# A nanobody interface with the adapter protein ClpS

A tyrosine, set in a loop just after a pair of aspartates, is the landmark of this site on ClpS, the bacterial adapter of the ATP-dependent Clp protease. Nearby helices add a mixture of nonpolar and polar side chains.

The target sequence is: MSQNDQQGDVATQKKSKTKAQKPRLFKVIFHNDDYTTMEFVVRALEVIFNKSPAEATQIMLRIHKRGQGVAGVYSREVAETKVHQTKEWARQEGHPLMVTMEPE

The starting nanobody (VHH) sequence is: QVQLVESGGGLVQPGGSLRLSCAASGFTISDYLMGWYRQAPGKQRELVARFIIGRGAQYADSVKGRFTISGDNAKNTVYLQMNSLKPEDTAVYYCNAQPHLGGPIVTGLVYWGQGTQVTVSS

Residues are numbered sequentially along each chain, without an antibody numbering scheme. All structures and outcomes described here come from computation, and none is an experimental measurement. Each candidate is made from, and compared with, the best design so far, called the parent.

In the starting model, the binder's CDR2 meets target Asp34, Tyr35, Glu93 and Gly94. Its CDR3 follows the target backbone from Asn32 to Met38 and reaches the helix bearing His64.

## CDR2 beside target Gly94

The binder mutation Gln58Glu is predicted to be damaging. In the parent, Gln58 forms a hydrogen bond with the backbone of target Gly94, whereas the candidate cannot be placed reliably on ClpS. Glutamate has nearly the same shape but adds a negative charge and lacks the amide donor, which may make it a poor partner for a backbone carbonyl. Gln58 stays.

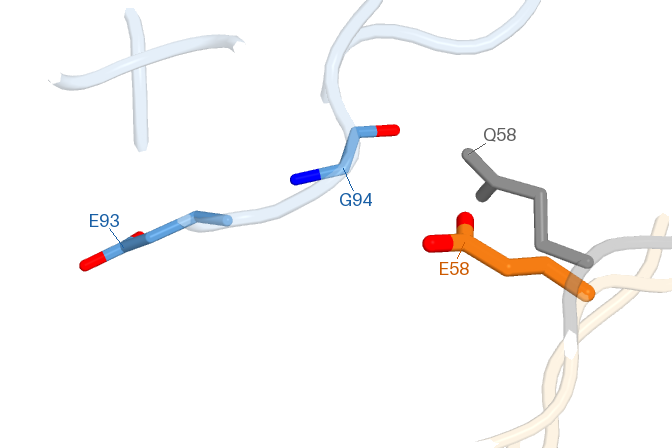
Gln58Glu is shown near target Glu93 and Gly94, with the old side chain in gray, the new one in orange and target residues in blue. These views use one predicted model apiece and draw its polar contacts as dashes; the text goes by what most predictions agree on, which may be fewer bonds.

## CDR3 and CDR1 along target Asn32 to Glu39

With Pro99Val and Leu101Pro together in CDR3, computed binding goes down. The parent's Pro99 rests against target Met38, and their backbones share a hydrogen bond. Leu101 nestles among target Asn32, Thr36, Val41 and Ile63, while its backbone bonds to Thr36 and His64. No dependable binding geometry emerges for the candidate, which is set aside. Proline at 101 removes a backbone NH and shortens the side chain's reach, a plausible cause, although the two mutations are not separated.

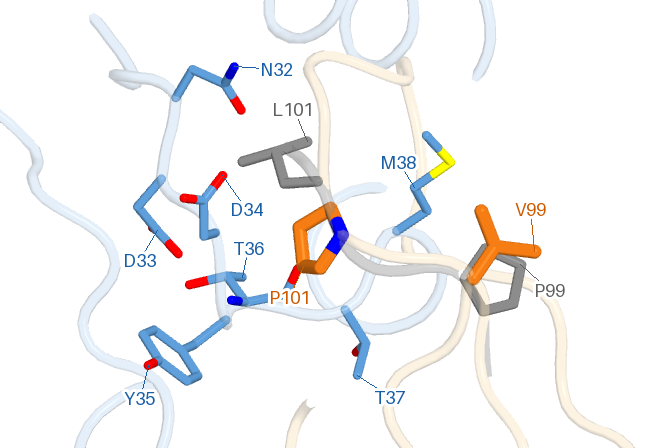
Pro99Val and Leu101Pro are laid onto the parent's pose, beside target residues Asn32 through Met38.

The Pro99Tyr candidate is expected to be a weaker binder. Its position on ClpS is uncertain, so there are no new contacts to compare with those of proline. A bulky aromatic ring may simply not fit where the binder's backbone runs so close to target Met38, and the parent is retained.

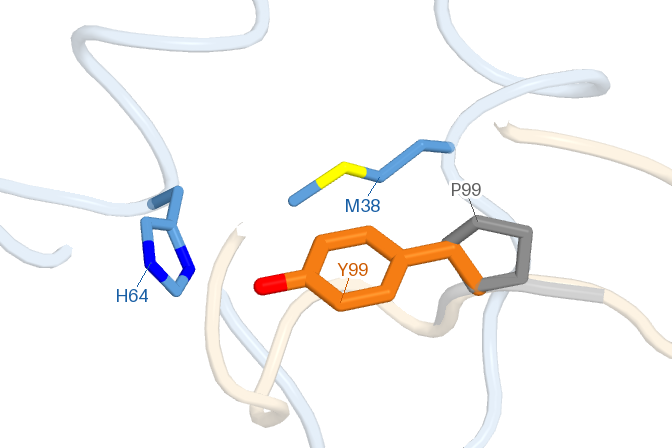
Pro99Tyr is shown with target Met38 and His64.

Combining Leu33Gln in CDR1 with Pro99Ala in CDR3 is predicted to be advantageous. Leu33 only grazes target Tyr35 and Thr37, whereas Gln33 forms a hydrogen bond with the Tyr35 backbone. Ala99 preserves both the backbone bond and the packing with target Met38. Elsewhere, binder Leu101 gains contact with target Met60, and binder Leu109 with Met38. Target Asp34 loses its packing against binder Arg55 and His100, along with its salt bridge to Arg55.

A small, less constrained residue at 99 may let CDR3 settle more closely, but this comparison cannot credit either mutation alone. Both pass into the new parent.

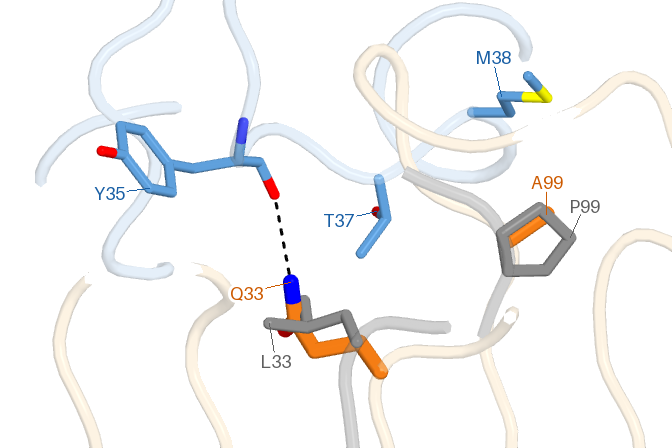
Leu33Gln and Pro99Ala are shown with target Tyr35, Thr37 and Met38.

Val110Asp, further along CDR3, makes predicted binding much weaker. Valine lies against target Glu39, and the aspartate candidate yields no trustworthy complex. Replacing a nonpolar contact with a carboxylate beside another carboxylate probably introduces repulsion, so Val110 is kept.

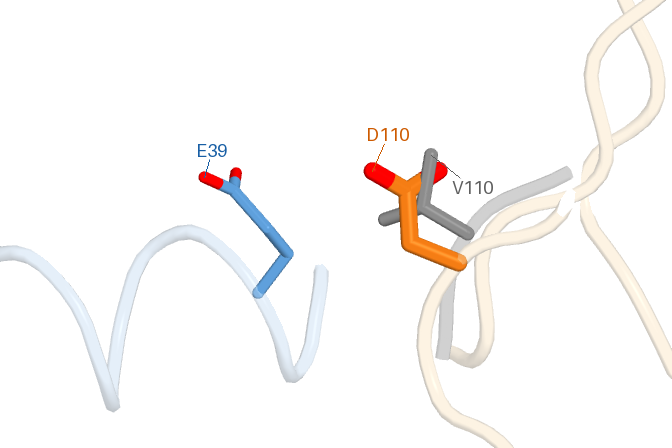
Val110Asp is shown beside target Glu39.

Computed binding falls sharply with Gly102His. The parent's glycine makes a main-chain hydrogen bond with the backbone of target Asp33, but with histidine the binder has no well-defined placement. The likely difficulty is that this close approach leaves little room for a ring, or requires backbone angles that favor glycine. The mutation is discarded.

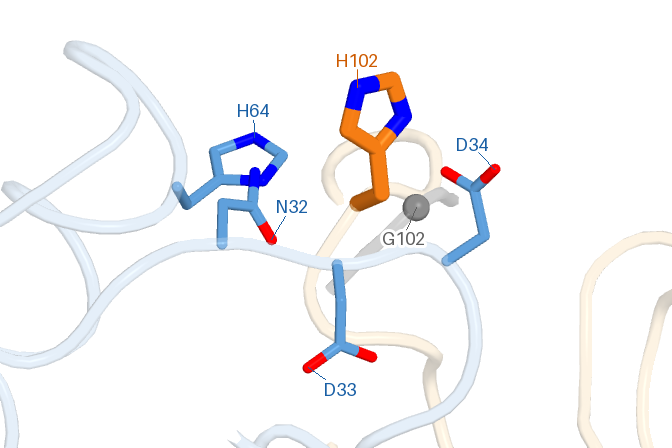
Gly102His is shown with target Asn32, Asp33, Asp34 and His64.

## The pocket near target Met60 and the CDR1 edge

Leu101Met gives a candidate that is expected to be a stronger binder. Leucine contacts target Asn32, Thr36, Val41 and Met60; methionine keeps these and also reaches Met38, Ile63 and His64. The residue's backbone still bonds to target Thr36 and His64, and now to Asn32 as well. A longer, unbranched and flexible side chain appears to fill this largely nonpolar pocket more completely. Met101 is carried forward.

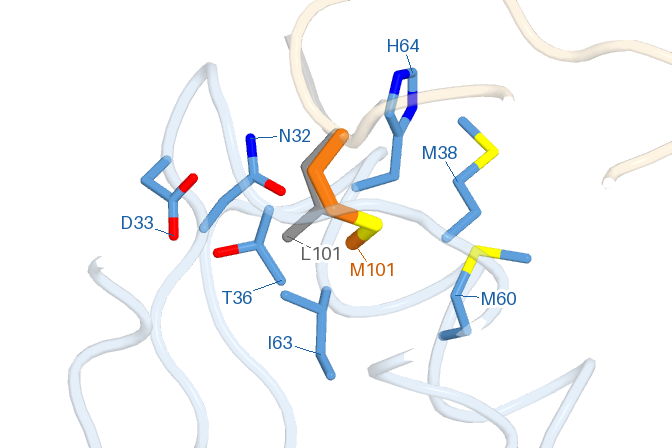
Leu101Met is shown among target Asn32, Asp33, Thr36, Met38, Met60, Ile63 and His64.

With Gln33Leu, which restores the original CDR1 residue, computed binding goes up. In this parent, Gln33 no longer bonds to target Tyr35 and only brushes it and Thr37. Leucine makes a similarly faint contact with Thr37, while the backbone bond between binder Gly102 and target Asp33 reappears. The contacts at 33 do not themselves explain the gain. Leu33 joins the parent, and the result suggests that Ala99 is the useful half of the earlier pair, although the backgrounds differ.

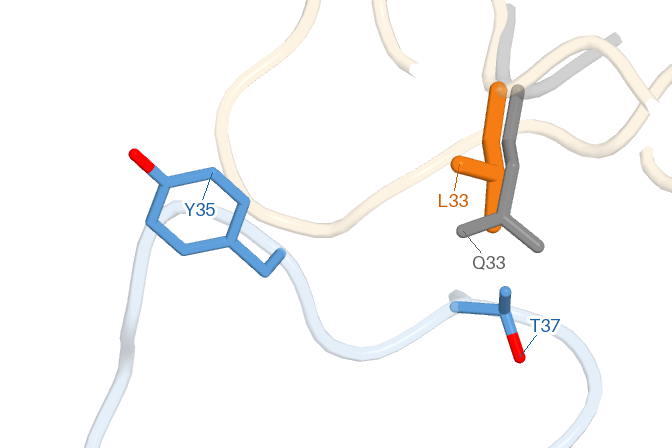
Gln33Leu is shown with target Tyr35 and Thr37.

## CDR3 around target Met38 and His64

Pro104Gly paired with Thr107Asp is predicted to be severely damaging. Pro104 skims target Met38, and glycine skims both Met38 and His64. Neither threonine nor aspartate at 107 has a persistent partner on ClpS, and binder Leu109 gains contact with target Glu39. These small shifts do not account for the loss, which may instead reflect a change in loop stiffness or charge. Neither mutation is kept.

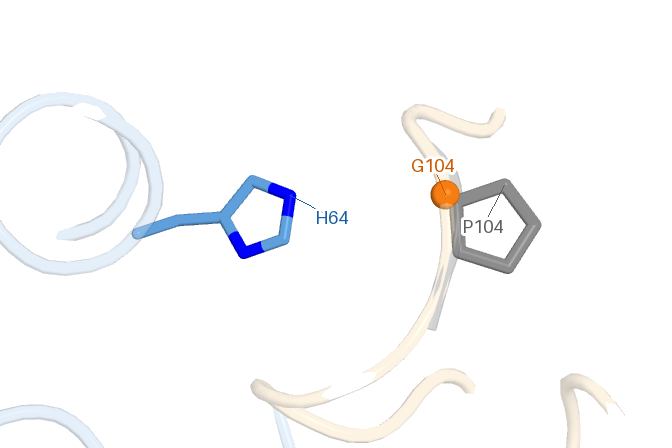
Pro104Gly, from the pairing with Thr107Asp, is shown with target His64.

When Pro104Gly is combined with Gly108Leu, predicted binding is far weaker. Gly104 again makes only glancing contact with target Met38 and His64, position 108 has no lasting target contact before or after, and binder Leu109 again meets target Glu39. The parent stands. Suspicion falls on the shared Pro104Gly, though an effect of Leu108 cannot be excluded.

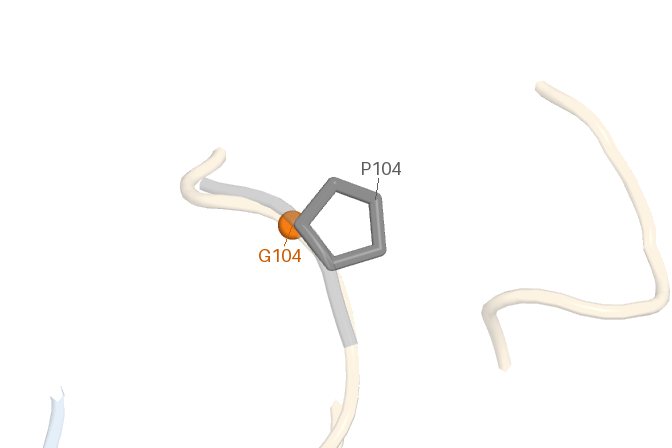
Pro104Gly, from the pairing with Gly108Leu, is shown with no target residue near enough to draw.

A candidate carrying Gln98Leu and Gly103Leu is expected to be a much weaker binder. Leu98 lies against target Thr37 as glutamine does, and the backbone at 103 still bonds to target His64. Binder Val106 gains contact with target Met38, while binder Ile52 loses contact with target Tyr35. The cost could come from removing a polar group at 98 or from crowding the loop at 103, and the contacts do not decide between them. Both mutations are dropped.

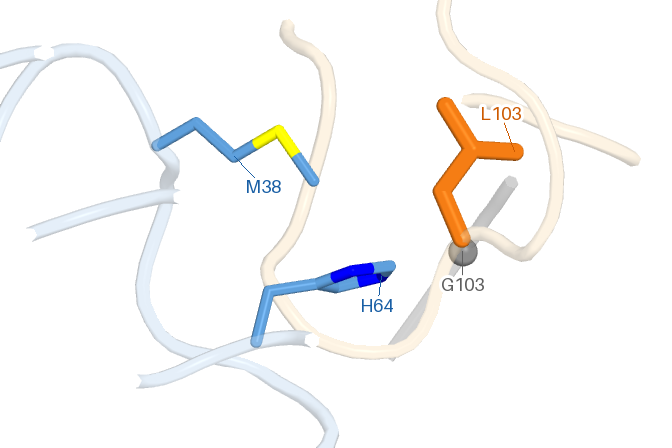
Gly103Leu is shown with target Met38 and His64.

On its own, Thr107Asp is predicted to be tolerated, with essentially no change in computed binding. Neither side chain engages the target consistently, although binder Arg50 gains a bond to the target Gly94 backbone and binder Leu109 meets target Glu39. The parent keeps threonine. This neutral result points further to Pro104Gly as the harmful member of their pairing.

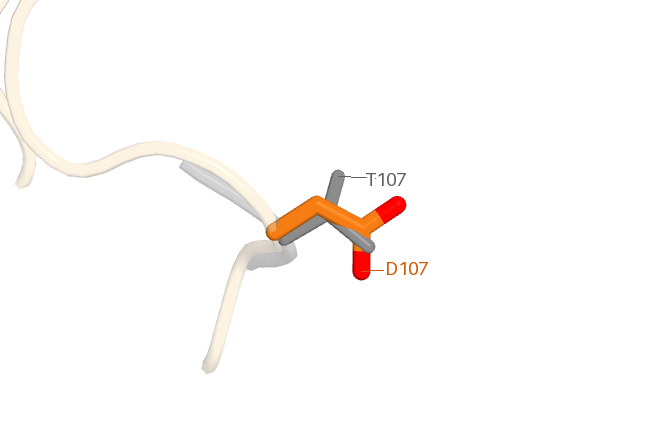
Thr107Asp is shown with no target residue close enough to include.

## The pocket and the target loop at Asp34 and Tyr35

The reversion Met101Leu lowers computed binding. Leucine retains packing with target Asn32, Thr36, Val41 and Ile63, but gives up that with Met38, Met60 and His64, as well as the backbone bond to Asn32. Binder Arg55 recovers its salt bridge with target Asp34, and binder Arg50 bonds to target Gly94, apparently without making up the difference. Methionine is thus favored in both directions of the exchange, and it remains.

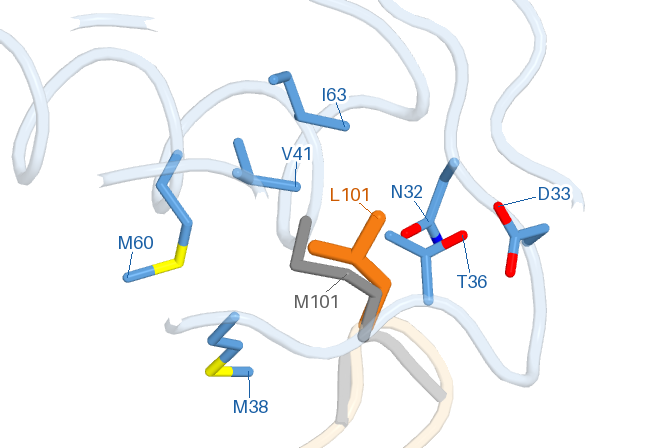
Met101Leu is shown among target Asn32, Asp33, Thr36, Met38, Val41, Met60 and Ile63.

Ile52Leu in CDR2 and Val110Ile in CDR3 together leave predicted binding about the same. Leu52 still rests on target Tyr35, and Ile110 on target Glu39. Binder Arg55 adds a salt bridge to target Asp34 and a hydrogen bond to Tyr35, and binder Leu109 touches Glu39, with no net benefit. Both positions seem to accept a similar aliphatic residue, at least in combination, but the parent is unchanged.

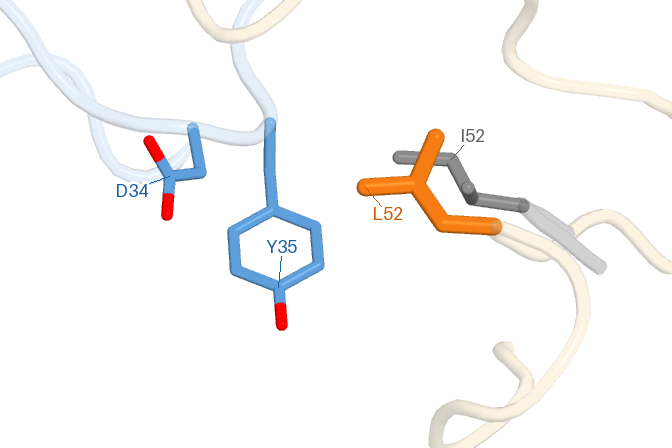
Ile52Leu is shown with target Asp34 and Tyr35.

Gly102Ala is predicted to be highly damaging. The backbone bond to target Asp33 disappears, and alanine sits against Asp34 instead. New contacts elsewhere, including a bond from the backbone of binder Gly56 to target Tyr35, do not compensate. Since a methyl group and a histidine ring both carry a large penalty, this position probably needs the small size or conformational freedom of glycine, which is retained.

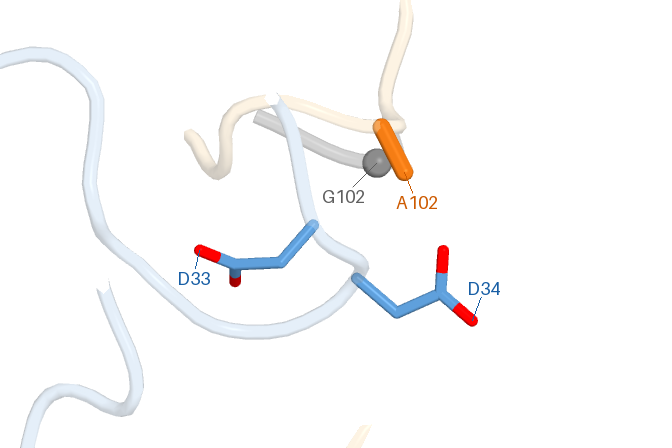
Gly102Ala is shown with target Asp33 and Asp34.

## The middle of CDR3 and the CDR2 flank

With Pro104Gly alone, computed binding drops steeply. Light contact with target Met38 becomes light contact with Met38 and His64, and binder Met101 loses its packing against target Asn32, while binder Arg50, Arg55 and Leu109 gain contacts. This mutation is therefore sufficient to produce a loss like those of the two pairs containing it. Proline hardly meets the target, so its value probably lies in holding a glycine-rich loop in shape. It stays in the parent.

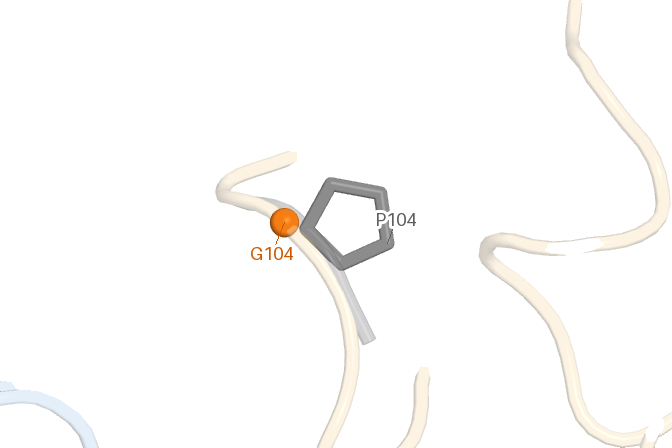
Pro104Gly is shown with no target residue within drawing range.

Predicted binding is weaker for Ile52Tyr in CDR2. Tyrosine contacts target Tyr35 just as isoleucine does, and binder Leu109 gains contact with target Glu39, so the contacts offer no clear explanation. The position may suit a compact aliphatic group better than a larger, more polar ring. Ile52 is kept.

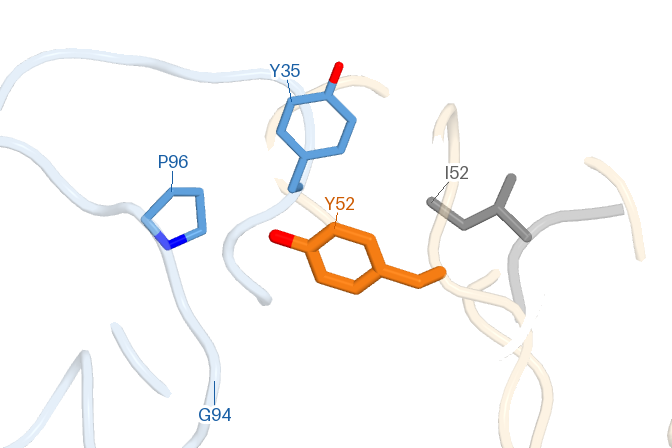
Ile52Tyr is shown with target Tyr35, Gly94 and Pro96, with the parent laid onto the candidate's pose.

The CDR3 mutation Gly103Ser is predicted to be damaging. The backbone bond to target His64 survives, and binder His100 gains packing against target Tyr35, so no lost contact accounts for the result. A conformational preference for glycine would fit both this candidate and the one containing Gly103Leu. Serine is not adopted.

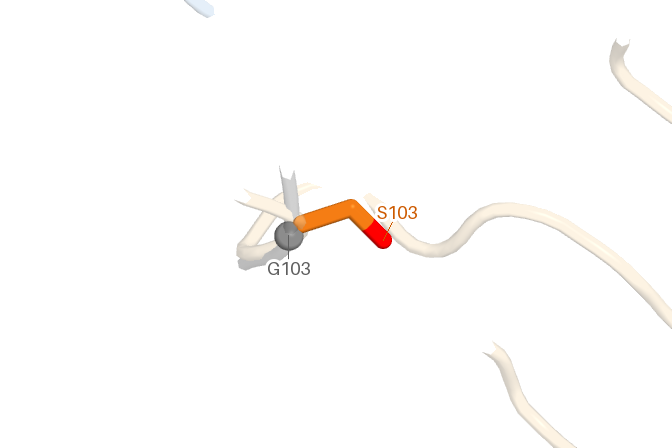
Gly103Ser is shown with no target residue close enough to draw.

## The interface as a whole

The best design overall carries Pro99Ala and Leu101Met, with position 33 back at its original leucine. It is expected to be a much stronger binder than the starting nanobody, and its interface is modelled with confidence.

Its sequence is: QVQLVESGGGLVQPGGSLRLSCAASGFTISDYLMGWYRQAPGKQRELVARFIIGRGAQYADSVKGRFTISGDNAKNTVYLQMNSLKPEDTAVYYCNAQAHMGGPIVTGLVYWGQGTQVTVSS

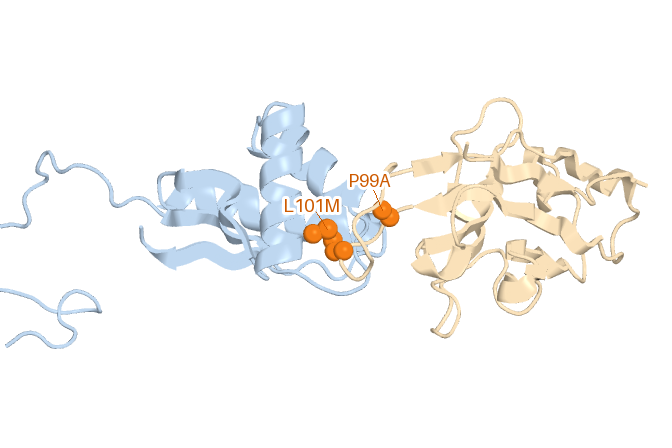
The whole complex is shown with ClpS in pale blue, the nanobody in pale orange and the side chains from Pro99Ala and Leu101Met as orange spheres.

The predictions favor an interface centered on binder residues 99 to 103, which form hydrogen bonds along target Asn32 to Met38 and with His64. Position 101 is best served by the long, flexible, nonpolar side chain of methionine, reaching among target Met38, Val41, Met60 and Ile63. Around it, the preferred residues are a small one such as alanine at 99, glycine at 102 and 103, and proline at 104.

At the edges, the models favor aliphatic side chains at binder 52, against target Tyr35, and at binder 110, against target Glu39. They also favor glutamine over glutamate at binder 58. Binder Arg50, Arg55, Gln98, Ile105 and Leu109 supply further contacts, though none is tested alone, and position 107 tolerates aspartate.

The changes predicted to be worth avoiding are acidic residues at binder 58 or 110, tyrosine at 52 or 99, side chains added at 102 or 103, and glycine in place of Pro104. A salt bridge to target Asp34 appears dispensable, and predicted binding seems to depend more on filling the pocket and preserving the shape of the loop that reaches into it.